Student: The target is general odorant binding protein 2 from Grapholitini: MALYWMVTVLLVVGGRMVDGTAEVMSLVTAHFGKALEQCREESQLSPEVLDEFHNFWREDFEVVHRELGCAIICMSNKFSLLQDDARMHHDNMHDYILSFPKGDVLSAKMVELIHNCEKQYDDISDDCSRVVKVAACFKVGATQAGIAPEVAMIEAVLEKY
The starting minibinder is: QSKEEQLKKFLYNKAEQLDVVIDYIEYSLENGASEEEAEEVLEEFFENFKVQLKAFLKKLEEQ

Predicted structure:
Amino acid sequence: MALYWMVTVLLVVGGRMVDGTAEVMSLVTAHFGKALEQCREESQLSPEVLDEFHNFWREDFEVVHRELGCAIICMSNKFSLLQDDARMHHDNMHDYILSFPKGDVLSAKMVELIHNCEKQYDDISDDCSRVVKVAACFKVGATQAGIAPEVAMIEAVLEKY
Amino acid sequence: QSKEEQLKKFLYNKAEQLDVVIDYIEYSLENGASEEEAEEVLEEFFENFKVQLKAFLKKLEEQ
């Protein structure tokens, strides 16, 4: 009797927390993605970068292409999210996530995950190659932490084409 | 570069964020969200915007 009530309460509380986090990540991904086409043109990257970003959160998509790392660097610079060494600017990233509705539920966890991933690949000197590995690491970490967005939601808030 | 250009960039970025928030609200309403839930998201966006605008203007003044 008491056990199933406690499980019911935990599911309700956990569901709301998960819903808020997935919503915030969708908003962050979609707004960050607004810089994608400009950055593709400025960095003279192939059109495939657009599809790679749009597929980023799909479970069957492997995040490996250096050009996506180059695009992410350019996009991050549009929002002042990187230090001079192309590593995350912690305060600016925190403020960026906080700017979205319910961003406070995501900001600390996202900064922590990115930071830990950067430490793992700190010895890669090529910025684009390092950033794509950090991004792949972040996707795995966010998925394991339950903060990855739903693909259907991402498609709804990303501009089609 | 100039304070005016920095302010324009800040406001443009906020307009883009609002565009994303509106798309999310439309998706949410189509998928069963209440008007109250949609209003709450929009109200929080503008509350965050007011706080961040004040902080941004103070940062510009300190340049």

Tutor: All structures and binding outcomes here are computer predictions, not measurements.

Student: What happens with histidine in place of the binder's Gln17 and Asp23, and lysine in place of Gln52?

Tutor: Predicted affinity is far lower. Gln17 originally touches target His31 and Phe100 and hydrogen-bonds to Ser99. No reliable complex emerges, so the cause is unclear.

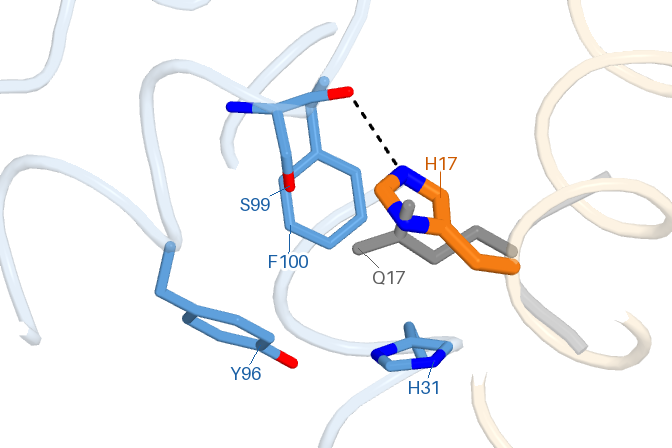
Histidine in place of Gln17 near target His31 and Phe100, with the old side chain gray, the new orange and target residues blue. These views use one predicted model apiece and draw its polar contacts as dashes; the text follows the consensus of the predictions, so the two can differ.

Student: And methionine in place of Gln17, with tyrosine in place of Gln52?

Tutor: A predicted gain makes this the incumbent, the design to build on. Met17 lies against target His31, Tyr96, Ser99 and Phe100, while Tyr52 meets target Asp95 and Leu98. Either may help by burying more surface.

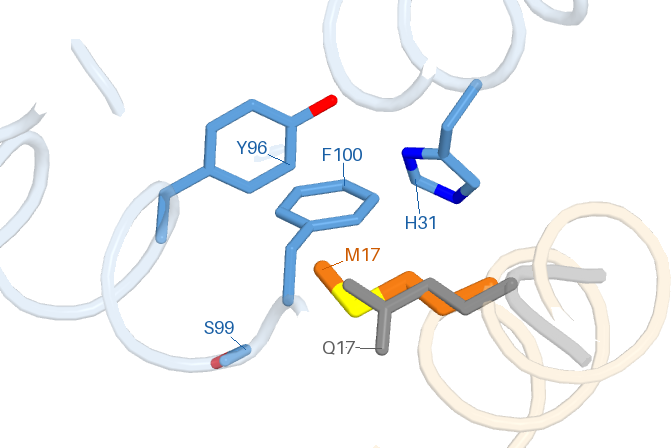
Methionine in place of Gln17, near target Tyr96 and Phe100.

Student: Proline in place of Glu16, arginine of Tyr24, isoleucine of Glu26 and leucine of Tyr52?

Tutor: A large predicted loss, with no dependable pose. Proline may disrupt the first helix, and arginine may poorly replace a ring resting on target Leu27 and Met153.

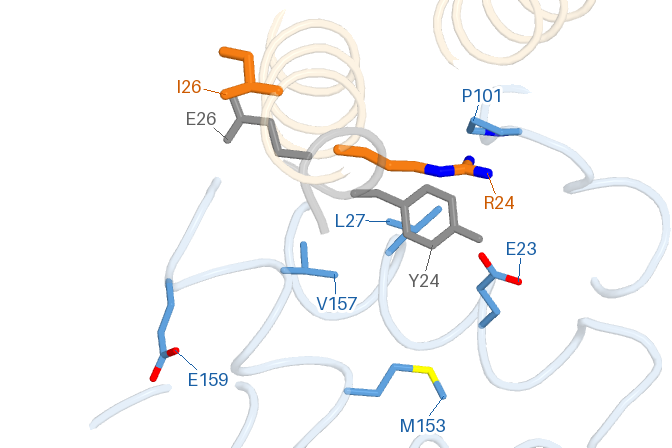
Arginine and isoleucine in place of Tyr24 and Glu26, near target Leu27 and Met153.

Student: What about isoleucine in place of Val20, alanine of Asp23, threonine of Val41 and serine of Ala55?

Tutor: Predicted affinity is higher, and all four carry forward. Ile20 and Ala23 both reach target Tyr161, suggesting that nonpolar groups suit this patch. Salt bridges also form from binder Glu30 and Lys59 to target Lys160 and Asp95, respectively.

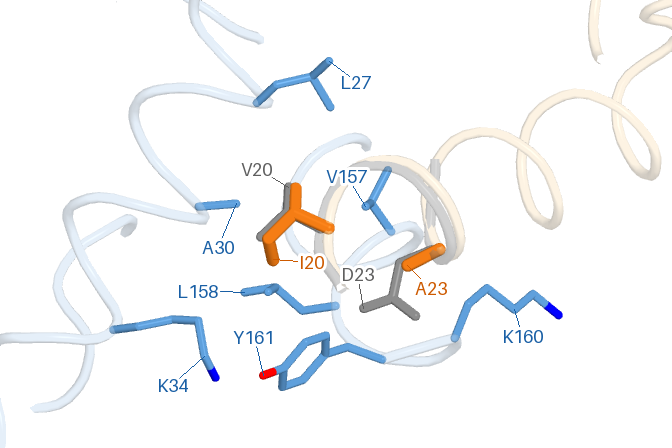
Isoleucine and alanine in place of Val20 and Asp23, near target Val157 and Tyr161.

Student: Glutamate in place of Val21, tryptophan of Phe45 and asparagine of Lys59?

Tutor: Predicted affinity falls sharply, and placement is uncertain. Val21 and Phe45 cover target Pro101, where charge or excess bulk may fit badly. Asparagine also cannot keep Lys59's salt bridge.

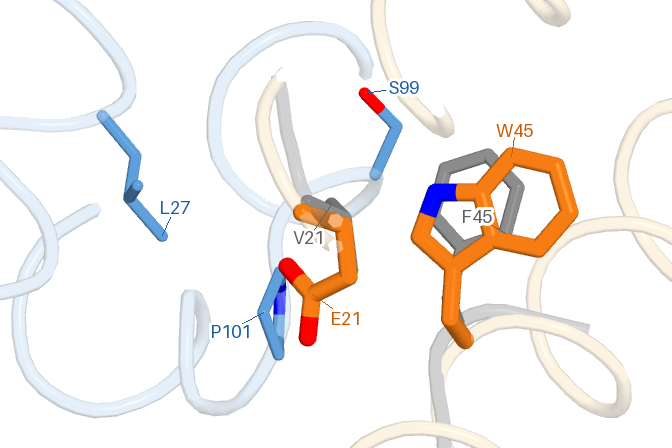
Glutamate and tryptophan in place of Val21 and Phe45, near target Pro101.

Student: Histidine in place of both Met17 and Glu44, with phenylalanine in place of Tyr52?

Tutor: Another large predicted loss, without a trustworthy complex. Met17's packing and Glu44's hydrogen bond to the backbone of target Lys102 are both at stake.

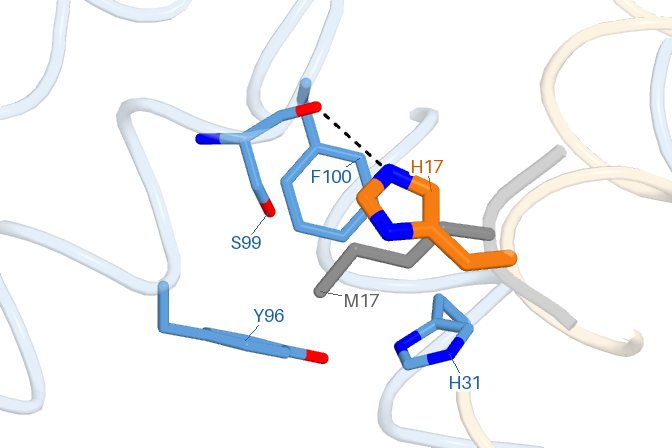
Histidine in place of Met17, near target His31 and Tyr96.

Student: How about alanine in place of Glu16, threonine of Met17, valine of Glu26 and phenylalanine of Tyr52?

Tutor: Predicted affinity is much lower. Thr17 misses target Tyr96 and Ser99, and binder Asn13 loses target His31 and Phe79. Threonine and valine, branched near the backbone, may also weaken the helix.

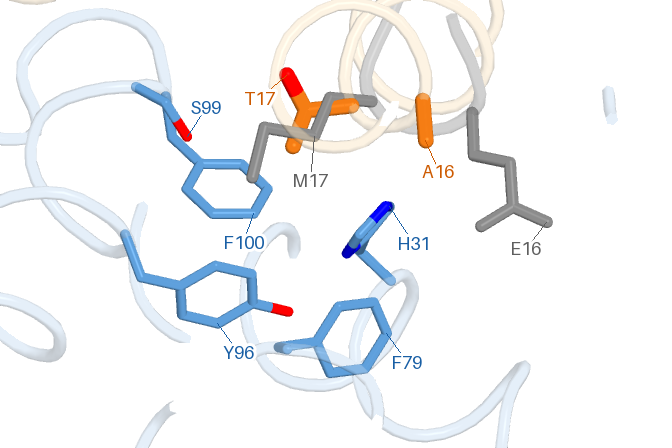
Threonine and alanine in place of Met17 and Glu16, near target His31 and Phe79.

Student: Arginine in place of Lys14, aspartate of Glu16, phenylalanine of Tyr24 and leucine of Glu44?

Tutor: Predicted affinity is lower. Phe24 keeps the ring's packing but lacks the hydroxyl that bonds to target Glu23, and Leu44 gives up target Lys102. Those missing hydrogen bonds may contribute.

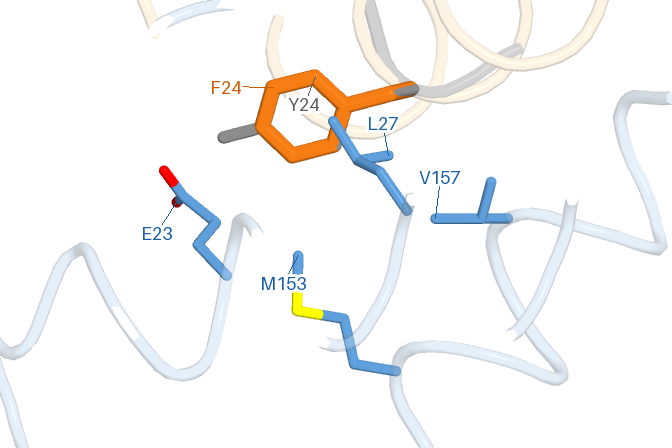
Phenylalanine in place of Tyr24, near target Glu23 and Leu27.

Student: Tryptophan in place of Ile20, and isoleucine in place of Tyr52?

Tutor: The predicted loss is large. Trp20 reaches target Val157 and Leu158, but binder Asn13 loses target His31 and Phe79. The bulky ring may shift the helix, trading established contacts for new ones.

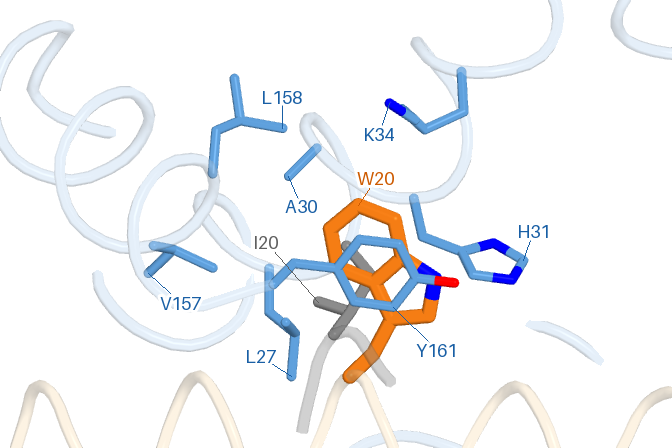
Tryptophan in place of Ile20, near target Val157 and Leu158.

Student: Glutamine in place of Lys9, glycine of Ala23, arginine of Tyr24 and threonine of Phe45?

Tutor: Predicted affinity drops steeply. Arg24 forms a salt bridge with target Glu23, but Gln9, Gly23 and Thr45 only graze target Lys78, Val157 and Pro101, respectively. Lost packing plausibly outweighs the charge pair.

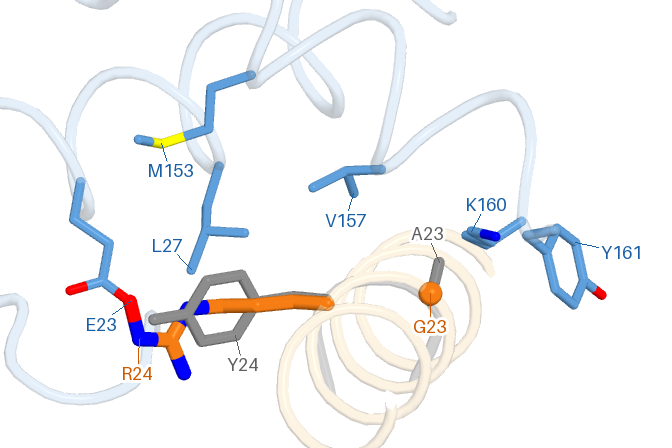
Arginine and glycine in place of Tyr24 and Ala23, near target Glu23 and Val157.

Student: And serine in place of Lys14, leucine of Tyr24 and tryptophan of Asn48?

Tutor: Predicted affinity is far lower, with no credible pose. The replaced side chains hydrogen-bond to target Ser99, Glu23 and the Leu98 backbone, so several anchors may go together.

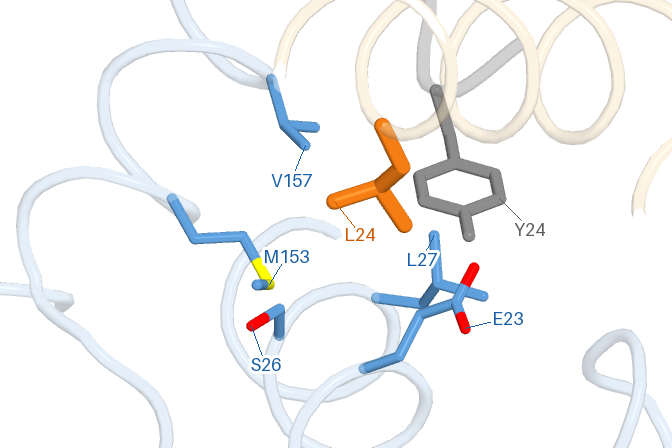
Leucine in place of Tyr24, near target Glu23 and Met153.

Student: Asparagine in place of Met17, valine of Ile20, aspartate of Glu44 and tryptophan of Tyr52?

Tutor: This brings a large predicted loss and no reliable structure. Asparagine may suit the target's aromatic patch poorly, and the shorter aspartate may miss target Lys102.

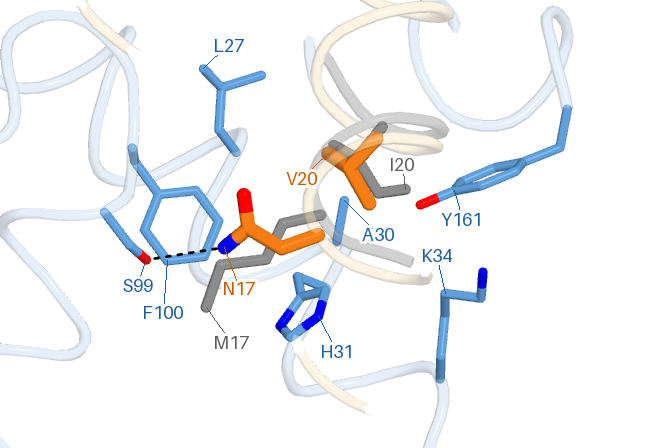
Valine and asparagine in place of Ile20 and Met17, near target His31 and Phe100.

Student: Aspartate in place of Glu16, alanine of Met17, valine of Ile20 and lysine of Asn31?

Tutor: Predicted affinity is much lower. Ala17 loses target Tyr96 and Ser99, and Val20 loses target Lys34, which now pairs with binder Asp16. These contacts do not single out a cause.

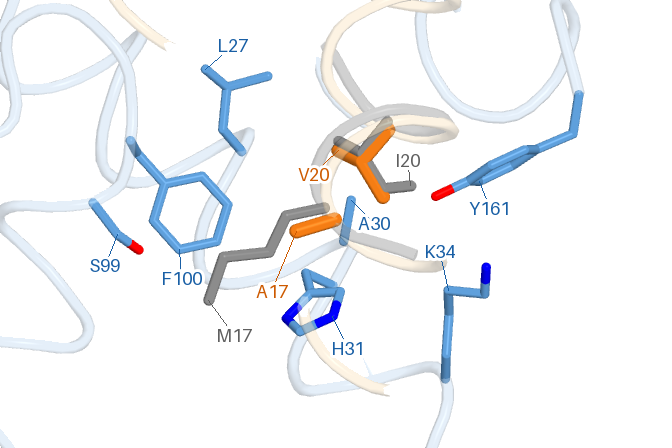
Valine and alanine in place of Ile20 and Met17, near target His31 and Lys34.

Student: What about asparagine in place of Glu16, tyrosine of Met17 and tryptophan of Glu30?

Tutor: A large predicted loss follows, with the pose unresolved. Glu30's salt bridge to target Lys160 cannot survive, and Tyr17 may crowd the target's rings.

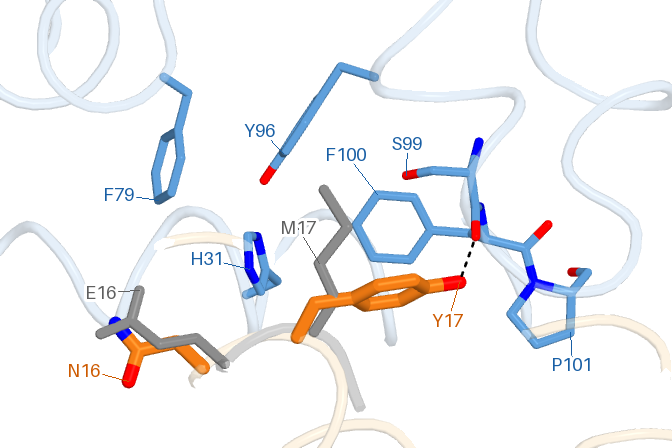
Tyrosine and asparagine in place of Met17 and Glu16, near target His31 and Phe100.

Student: Glutamine in place of Lys14, alanine of Met17 and tyrosine of Phe45?

Tutor: Predicted affinity is higher, giving a new incumbent. Ala17 touches only target His31, Gln14 merely brushes target Ser99, and Tyr45 stays on target Pro101. However, binder Tyr52, Ser55 and Lys59 gain target Tyr96, Asp95 and Asp91, respectively, perhaps because the second helix settles differently. Alanine at 17 also appears in a losing design, so its companions evidently matter.

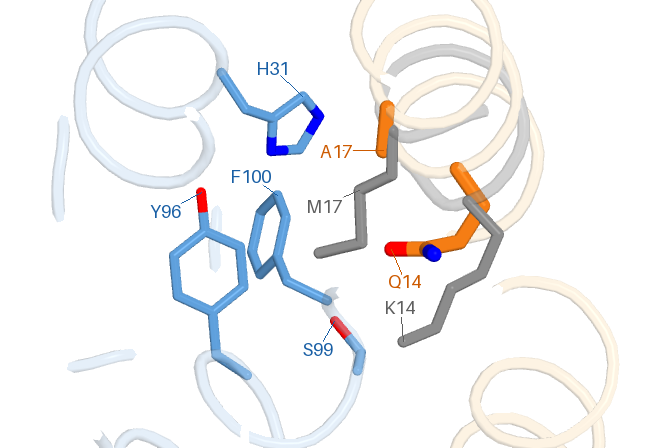
Alanine and glutamine in place of Met17 and Lys14, near target His31 and Ser99.

Student: Tyrosine in place of both Asn13 and Glu44?

Tutor: Predicted affinity is far lower. Tyr44 hydrogen-bonds to target Asp104, relieving a like-charge pairing, but bonds to the target backbone at Lys78 and Lys102 vanish, as does binder Lys59's bridge to target Asp91. Those may matter more.

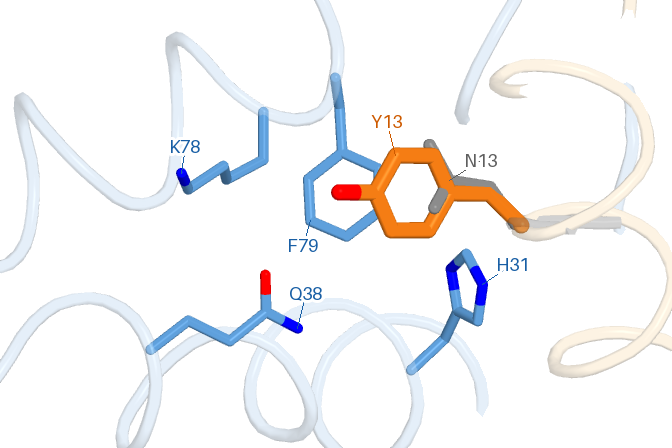
Tyrosine in place of Asn13, near target Lys78 and Phe79.

Student: Arginine in place of Gln14, Tyr52 and Lys59?

Tutor: The predicted loss is large. Arg14 bonds to target Ser99 and Arg52 pairs with target Asp95, but position 52 loses target Tyr96, and Arg59 misses target Asp91 and Asn92. Ser55's hydrogen bond goes too. Extra positive charge apparently cannot replace that network.

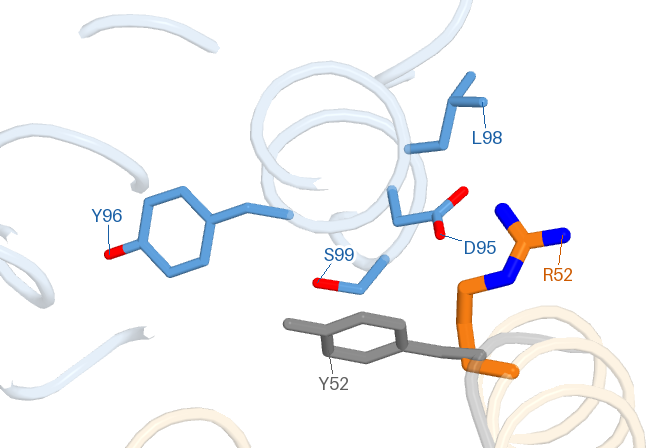
Arginine in place of Tyr52, near target Asp95 and Tyr96.

Student: Which design is best overall?

Tutor: The incumbent, with predicted affinity far above the start, carries Gln14, Ala17, Ile20, Ala23, Thr41, Tyr45, Tyr52 and Ser55: QSKEEQLKKFLYNQAEALDIVIAYIEYSLENGASEEEAEETLEEYFENFKVYLKSFLKKLEEQ

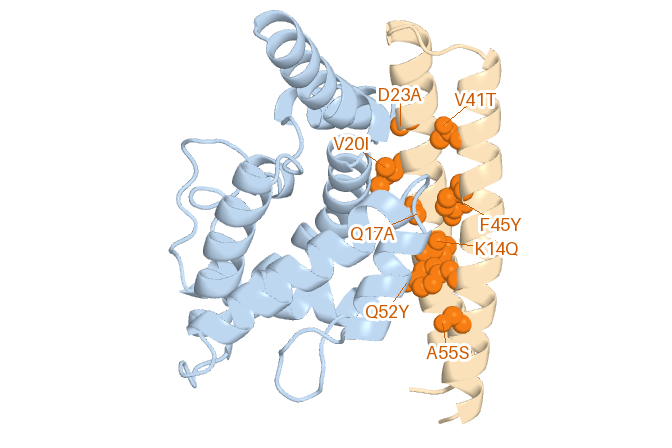
The final complex, with the target pale blue, the binder pale orange and side chains differing from the start as orange spheres.

Student: What does this target want from a binder?

Tutor: Every design combines changes, so individual preferences are inferences. On the first helix, the predictions favor nonpolar Ile20 and small Ala23 against target Tyr161, and aromatic Tyr24 and Tyr27 over target Leu27, Met153 and Val157. Position 17 accepts methionine or alanine, depending on context, and acidic Glu30 pairs with target Lys160.

Around target Pro101, they favor binder Val21, Thr41 and phenylalanine or tyrosine at 45. Polar Asn13, Glu44 and Asn48 bond to the target's backbone, while Tyr52, Ser55 and Lys59 offer a ring, a hydroxyl and a positive charge around target Asp95.

The predictions argue against proline or glycine in the first helix, polar or aromatic replacements at 17, tryptophan at 20, charge at 21, and replacing Tyr24, Glu44 or Tyr52, even for a new salt bridge.